The target is an Hpt (histidine phosphotransfer) domain from Eubacterium, a small bundle of helices. The site is a mostly helical face with a short loop at one edge, where hydrophobic side chains lie among polar and charged ones.

Target sequence: MDSRYGMLKDVGIDIIELTDNMGFDDKMIEYVFKAFLKDENFEKLCKSIECKDYETAFFAAHTLKGVLSNLAIKNLQLICSDIVEKLRHKDYDNIDCEFKEFCNMYNEIRDTIMEVYDE

The binder is a nanobody, starting from this sequence: EVQLVESGGGVVQPGGSLRLSCAASGSISGFQIMAWYRQAPGKQRELVALIDFNGITDSADSVKGRFTISRVNAKDTVYLQMNSLRPEDTALYYCYMSQQIGDTNRYYWGQGTLVTVSS

Predicted starting complex, target first:
């Protein structure tokens, strides 16, 4: 398990938050990250941004921010929070660059979680 | 601070059923993860069943098909239905819940309810 947590920590998952502040044991961590791999909010966010459906994008991003926080994915949560605030304030012209960064980080984190747990 | 109080433990013969309840002192509609753990004498506490942050339930392999977790938000209560009980299910059963308030994660344990399975 220590090498698995090293991989998760390297992509910005705060393992100490999960164990110390949320009280998760190894089995709970495995369950919640496997559940994260089934979360659909990232796909909904991507599609709604592409279609310029910013109301749907706001709700998807807001929901995803909560999911990232529950899993202590701190770096991605910070970027997601910025996107949520831009959508809340209808600042649509300044989202594209940050959203590209968000997608790249999301994909890296998802791929790492898959390598650790989805075998 | 939320307090969790378990009830419903007792003595039951092999093959029998029990339903455990975990009553919270506040609303559970905002909680992220709810779970039941158990600890037999001299053993580590182990995860038995959970409701994850998407509301999806799951259970440990050792109890799969026999134990079912559920919640009733209107009663601020989480349940564990235990069927086809075996002597190895004898343990102190604990309720766990986690919540996020703003950026702060909190978790809570109950004091436990004893389940004894013996002929």
């Amino acid at each position: 398990m220590d090498s698995r947590y090293g991989m998760l920590k390297d992509v910005g998952i705060d393992i100490i938050e999960l164990t110390d502040n949320m009280g998760f044991d190894d089995k709970m961590i495995e369950y919640v990250f496997k559940a994260f791999l089934k979360d659909e909010n990232f796909e909904k966010l991507c599609k709604s941004i592409e279609c310029k459906d910013y109301e749907t994008a706001f709700f998807a991003a807001h929901t995803l921010k909560g999911v990232l926080s529950n899993l202590a994915i701190k770096n991605l949560q910070l970027i997601c929070s910025d996107i949520v605030e831009k959508l809340r304030h209808k600042d649509y012209d300044n989202i594209d660059c940050e959203f590209k960064e968000f997608c790249n980080m999301y994909n890296e984190i998802r791929d790492t979680i898959m390598e650790v747990y989805d075998e | 601070e939320v307090q969790l109080v378990e009830s419903g433990g007792g003595v039951v013969q092999p093959g029998g059923s029990l339903r455990l309840s975990c009553a919270a002192s506040g609303s559970i509609s905002g909680f992220q993860i709810m779970a039941w753990y158990r600890q037999a004498p001299g053993k580590q506490r182990e995860l038995v069943a959970l409701i994850d942050f998407n509301g999806i339930t799951d259970s440990a392999d050792s109890v799969k098909g026999r134990f079912t977790i559920s919640r009733v938000n209107a009663k601020d209560t989480v349940y564990l239905q235990m069927n086809s009980l075996r002597p190895e299910d004898t343990a102190l059963y604990y309720c766990y819940m986690s919540q996020q308030i703003g950026d702060t994660n909190r978790y809570y344990w109950g004091q436990g309810t004893l389940v004894t399975v013996s002929s």

All structures and binding effects here are model predictions, not experimental findings. Each mutant is compared with the baseline, the best design up to that point. Residues are numbered sequentially along each chain, not by an antibody scheme.

## Mutant 1: N105Y

N105Y, in CDR3, is predicted to diminish binding. The asparagine hydrogen-bonds to the target's E17 and rests against M22. Tyrosine keeps M22 but bonds to N70 instead, while the binder's I33 loses the target's F24. The new contacts apparently do not repay those losses.

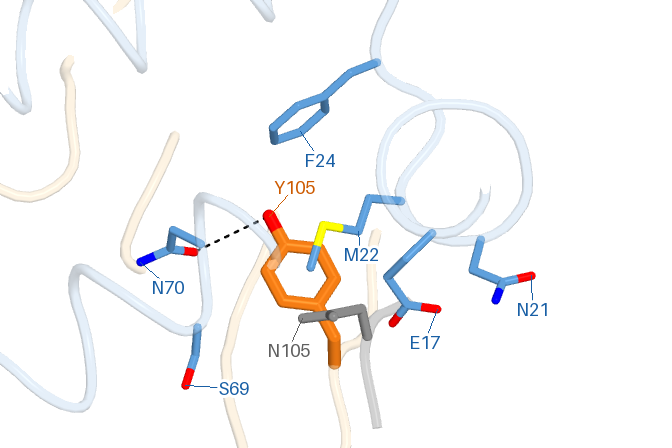
N105Y beside the target's E17, M22 and N70, with the old side chain gray, the new one orange and target residues blue. These views use one predicted model apiece and draw its polar contacts as dashes; the text goes by what most predictions agree on, which may be fewer bonds.

## Mutant 2: I56V and S98L

The calculation disfavors I56V in CDR2 paired with S98L in CDR3. Neither original residue has a lasting contact. V56 only grazes the target's Y31, while L98 settles against N21 and N70, polar partners for a greasy side chain. Hydrophobic contacts with the target's F24 and L71 also disappear, which may explain the setback.

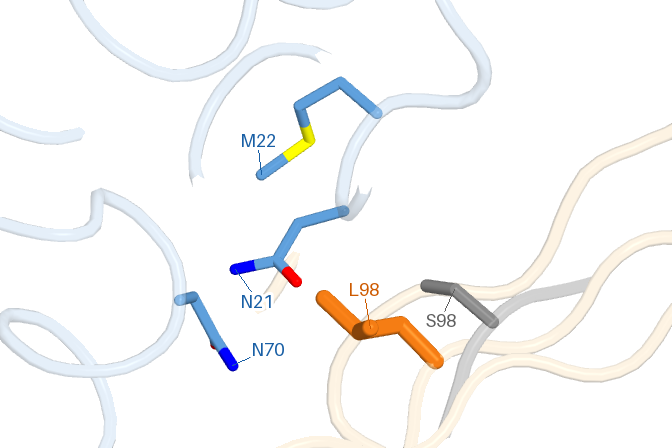
S98L with the target's N21, M22 and N70.

## Mutant 3: Q32I, I56V and N105Y

Combining Q32I in CDR1 with I56V and N105Y is expected to reduce affinity sharply. I32 still touches the target's N70 but cannot form glutamine's hydrogen bond. Position 105 exchanges the target's E17 and M22 for S69, and V56 finds no steady partner. Giving up polar bonds for so little packing is a likely cost.

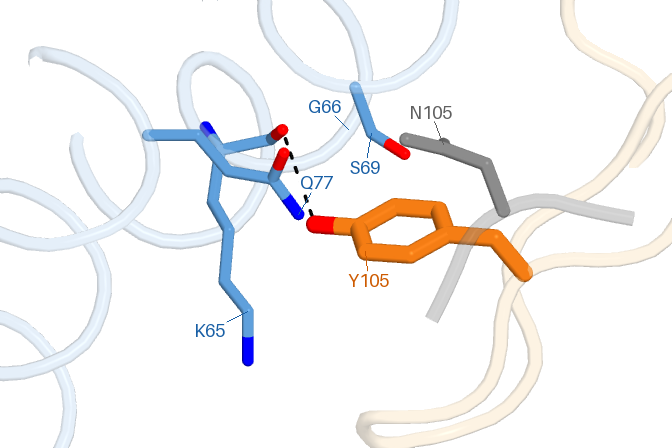
N105Y near the target's K65, G66, S69 and Q77, with the old binder laid onto the new pose.

## Mutant 4: I33Y, F53M and N105Y

I33Y in CDR1, F53M in CDR2 and N105Y are together strongly disfavored by the calculation. The mutant cannot be placed reliably, so its contacts are unknown. In the baseline, I33 lies against the target's F24 and M28, and F53 against its V32, A35, V67 and L71. Reshaping both hydrophobic side chains at once may spoil the fit.

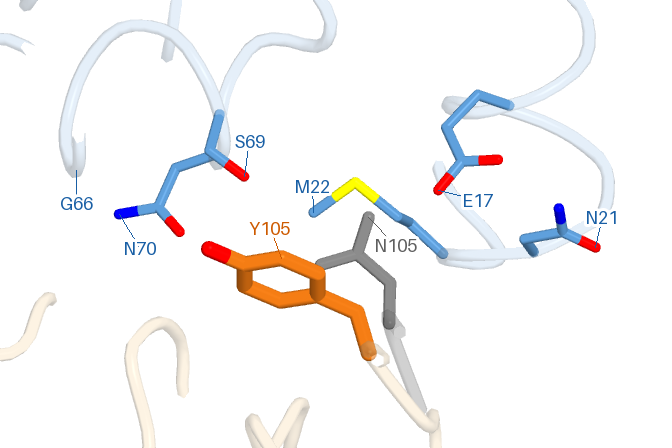
N105Y near the target's E17, M22 and N70, with the mutant laid onto the baseline's pose.

## Mutant 5: Q32Y, F53W and Q100P

Q32Y, F53W and Q100P, one in each CDR, are predicted to diminish binding. The new rings reach further: Y32 adds the target's G66 and V67, and W53 adds F36 and a hydrogen bond to D39. But the glutamines' hydrogen bonds to the target's N70 and S69 are gone, and proline, now against G66, may constrain CDR3.

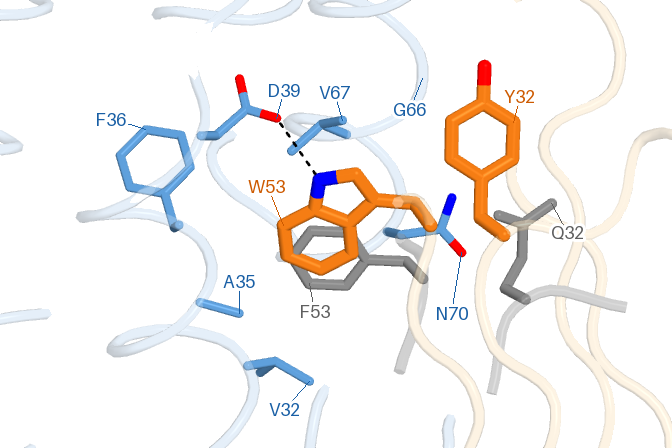
F53W and Q32Y among the target's F36, D39, G66, V67 and N70.

## Mutant 6: D58E

D58E, in CDR2, is expected to reduce affinity. The charge is unchanged, but the longer side chain no longer rests on the target's Y31. The binder's N105 also switches its hydrogen bonding from the target's E17 to S69. A new salt bridge between binder D103 and target K65 seems insufficient compensation.

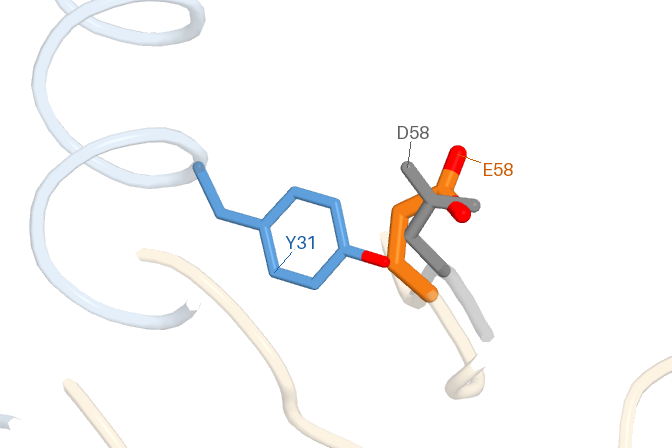
D58E beside the target's Y31.

## Mutant 7: D58E and N105Y

Together, D58E and N105Y are disfavored by the calculation. E58 holds on to the target's Y31 this time, and Y105 lies against M22 and S69. The hydrogen bond to the target's E17 is again missing, a plausible weakness. The starting design remains the baseline.

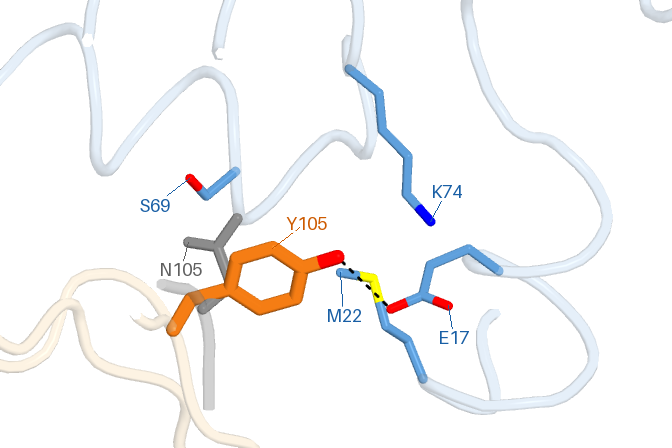
N105Y near the target's E17, M22 and S69, with the old binder laid onto the new pose.

## Mutant 8: D52T and N105Y

Pairing D52T in CDR2 with N105Y is predicted to boost binding, and both enter the baseline. Y105 now spreads across the target's E17, N21 and M22, and hydrogen-bonds to Q77 and the backbone of S69, using both its ring and its polar character.

Since N105Y alone is disfavored, D52T makes the difference in this pairing. Its own contacts do not explain why, as either residue merely brushes the target's A35. Removing the charge may let the nanobody settle differently.

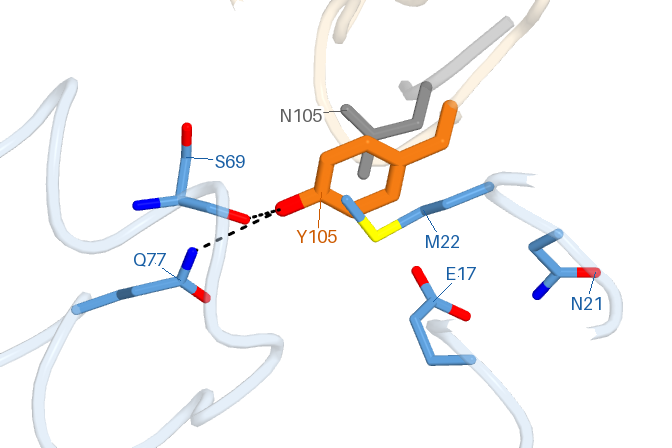
N105Y with the target's E17, N21, M22, S69 and Q77.

## Mutant 9: I33A and I56V

I33A with I56V is expected to reduce affinity greatly. In the new baseline, I33 meets the target's M28, V32 and N70, and I56 has come to lie against A35, K38 and D39. Alanine keeps no steady contact, and valine retains only A35. The shorter side chains probably leave gaps in the interface.

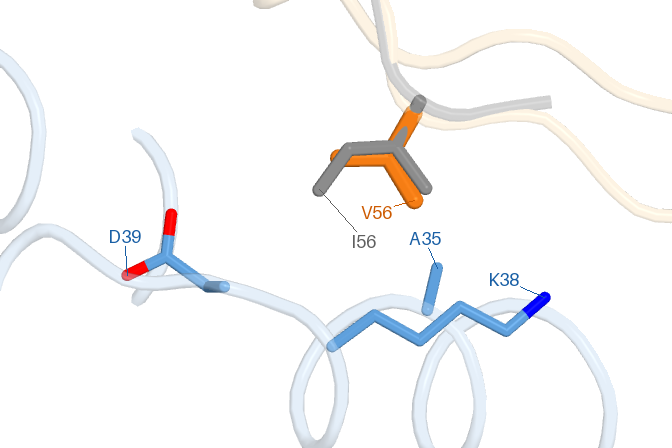
I56V beside the target's A35, K38 and D39.

## Mutant 10: S98L

S98L on its own is favored by the calculation and is carried forward. Serine hardly reaches the target's M22 and F24, whereas leucine nestles against both, a natural match for their hydrophobic side chains. In mutant 2, on another baseline and alongside I56V, the same leucine faces asparagines, so its value seems to depend on where it lands.

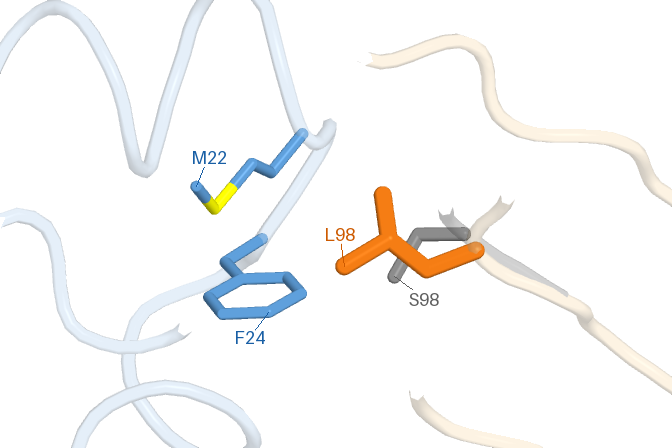
S98L with the target's M22 and F24.

## Mutant 11: Q32I, D58E and Y107Q

Q32I, D58E and the CDR3 mutation Y107Q are expected to enhance affinity, and all three join the baseline. I32 trades a hydrogen bond to the target's N70 for packing against M22 and N70. E58 keeps the contact with Y31 and the salt bridge to K38 that aspartate has by now, and also reaches the target's K34, another lysine that should suit an acid.

Q107 only skims a stretch where tyrosine covers the target's N21, M22 and G23, and the binder's Y37 lets go of the target's D25. The gains appear to outweigh these losses, but no single mutation can take the credit.

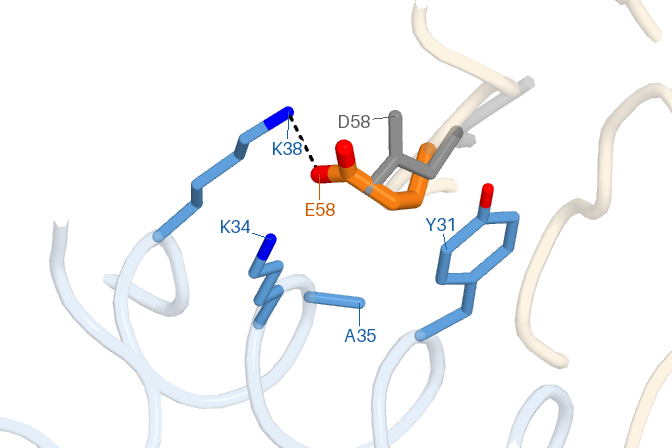
D58E among the target's Y31, K34, A35 and K38.

## Mutant 12: Y96R and Y105E

The CDR3 mutations Y96R and Y105E are predicted to diminish binding severely. R96 keeps the target's M28 and adds a salt bridge to D25 and a hydrogen bond to the G23 backbone. E105, however, loses the target's E17 and N21, and the binder's I32 and L98 both slip off M22. Lost packing and repulsion between E105 and E17 are plausible causes.

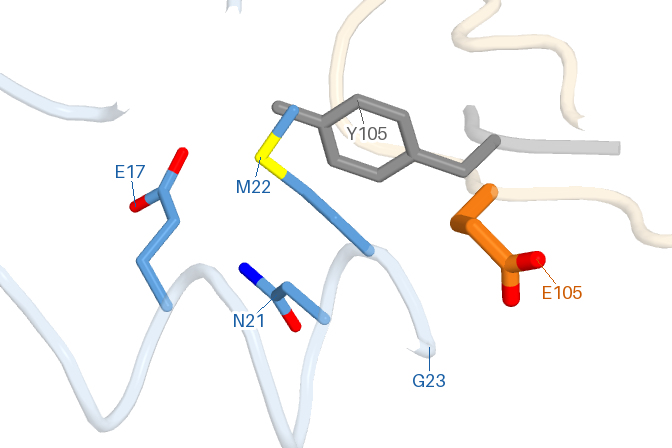
Y105E near the target's E17, N21, M22 and G23.

## Mutant 13: L50M and L98F

The calculation disfavors L50M in CDR2 combined with L98F. M50 adds the target's M28 to Y31 and V32, and F98 keeps leucine's partners, M22 and F24. Other contacts shuffle, with the binder's I32 leaving M22 and its F53 leaving N70. The new shapes may be nudging their neighbors out of place.

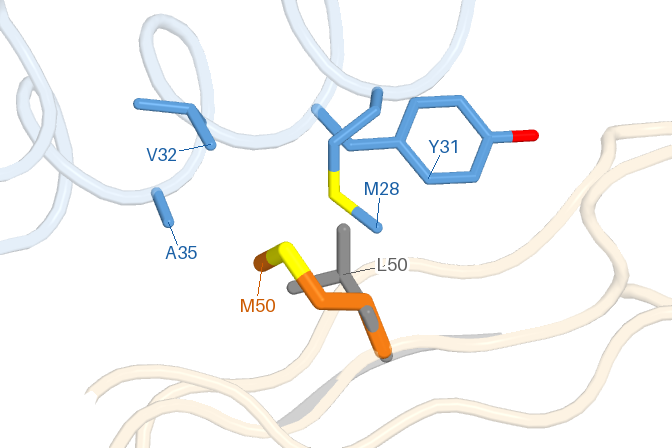
L50M with the target's M28, Y31, V32 and A35.

## Mutant 14: T57Q

T57Q, in CDR2, is predicted to leave binding about the same, and the baseline keeps threonine. Either residue hydrogen-bonds to the target's K38 through its backbone, which is probably why the swap matters so little.

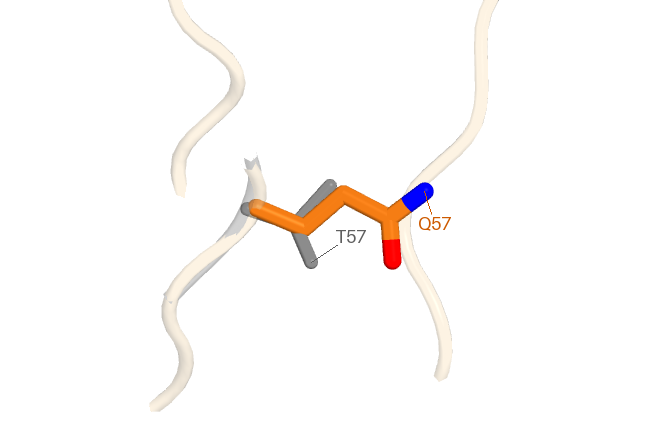
T57Q, with no target residue close enough to be drawn.

## Mutant 15: S59G and L98F

S59G in CDR2 plus L98F is expected to reduce affinity. Position 59 stays in only glancing contact with the target's Y31, and F98 finds no new partner. As in mutant 13, the binder's I32 and F53 lose M22 and N70 respectively. That repetition points to the bulky phenylalanine, although it is never tested alone and glycine could also loosen the backbone.

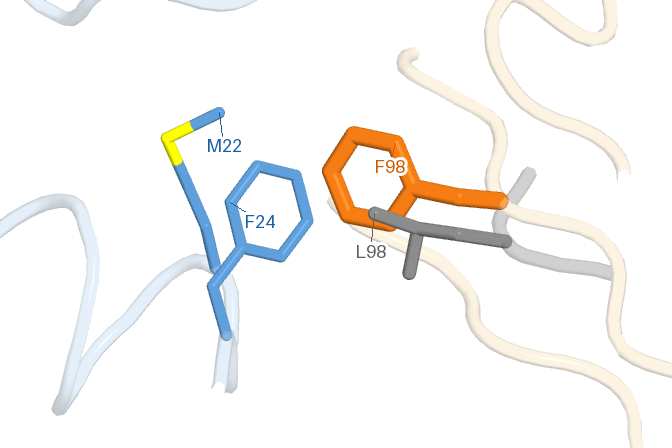
L98F beside the target's M22 and F24.

## Mutant 16: I32W, Y96K and Y105A

I32W, Y96K and Y105A are heavily disfavored by the calculation. W32 shifts from the target's M22 to F24 while keeping N70, and K96 gives up M28 for a faint touch on G23. A105 retains only M22, losing N21 and the hydrogen bond to E17. Removing both tyrosine rings probably strips away too much contact surface.

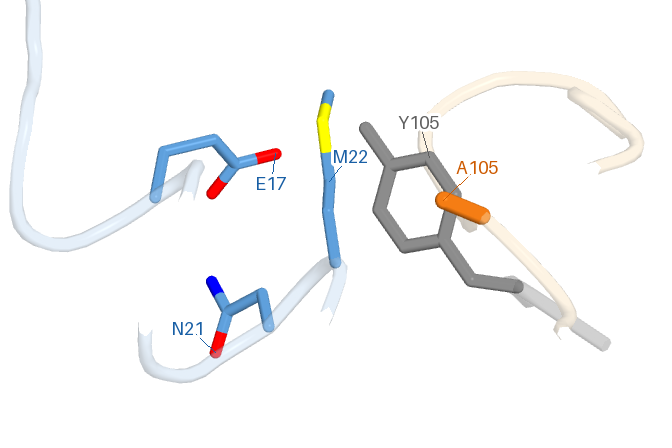
Y105A with the target's E17, N21 and M22.

## What this target wants

The best design is mutant 11, which carries Q32I, D52T, D58E, S98L, N105Y and Y107Q. Its interface is modeled with confidence, and it is predicted to bind far better than the start.

Final sequence: EVQLVESGGGVVQPGGSLRLSCAASGSISGFIIMAWYRQAPGKQRELVALITFNGITESADSVKGRFTISRVNAKDTVYLQMNSLRPEDTALYYCYMLQQIGDTYRQYWGQGTLVTVSS

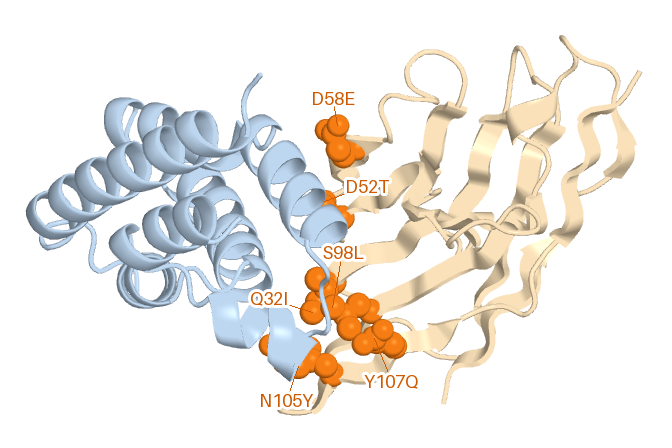
The final complex, with the target pale blue, the binder pale orange and the mutated side chains as orange spheres.

The predictions favor medium-sized hydrophobic side chains over the target's M22, F24 and M28, supplied by the binder's I32, I33 and L98, with Y37 and Y96 also covering M28. Beside this patch they favor tyrosine at 105, which lies across the target's E17, N21 and M22 and hydrogen-bonds to E17, but only in designs that also carry D52T.

Across the rest of the face, the modeled interface sets the binder's L47 and L50 against the target's Y31, its F53 against G66, V67 and N70, and its I56 against A35 and K38. Charged target residues get polar partners: K38 pairs with an acid at binder position 58, and D39 hydrogen-bonds to the binder's N54.

The predictions disfavor combinations that shrink positions 33 and 56, put aromatic rings at 32, 33 or 98, or replace the tyrosines at 96 and 105 with charged or tiny residues. These warnings come from grouped mutations, and context matters: Q32I, D58E, S98L and N105Y all appear in disfavored mutants before being favored in different company.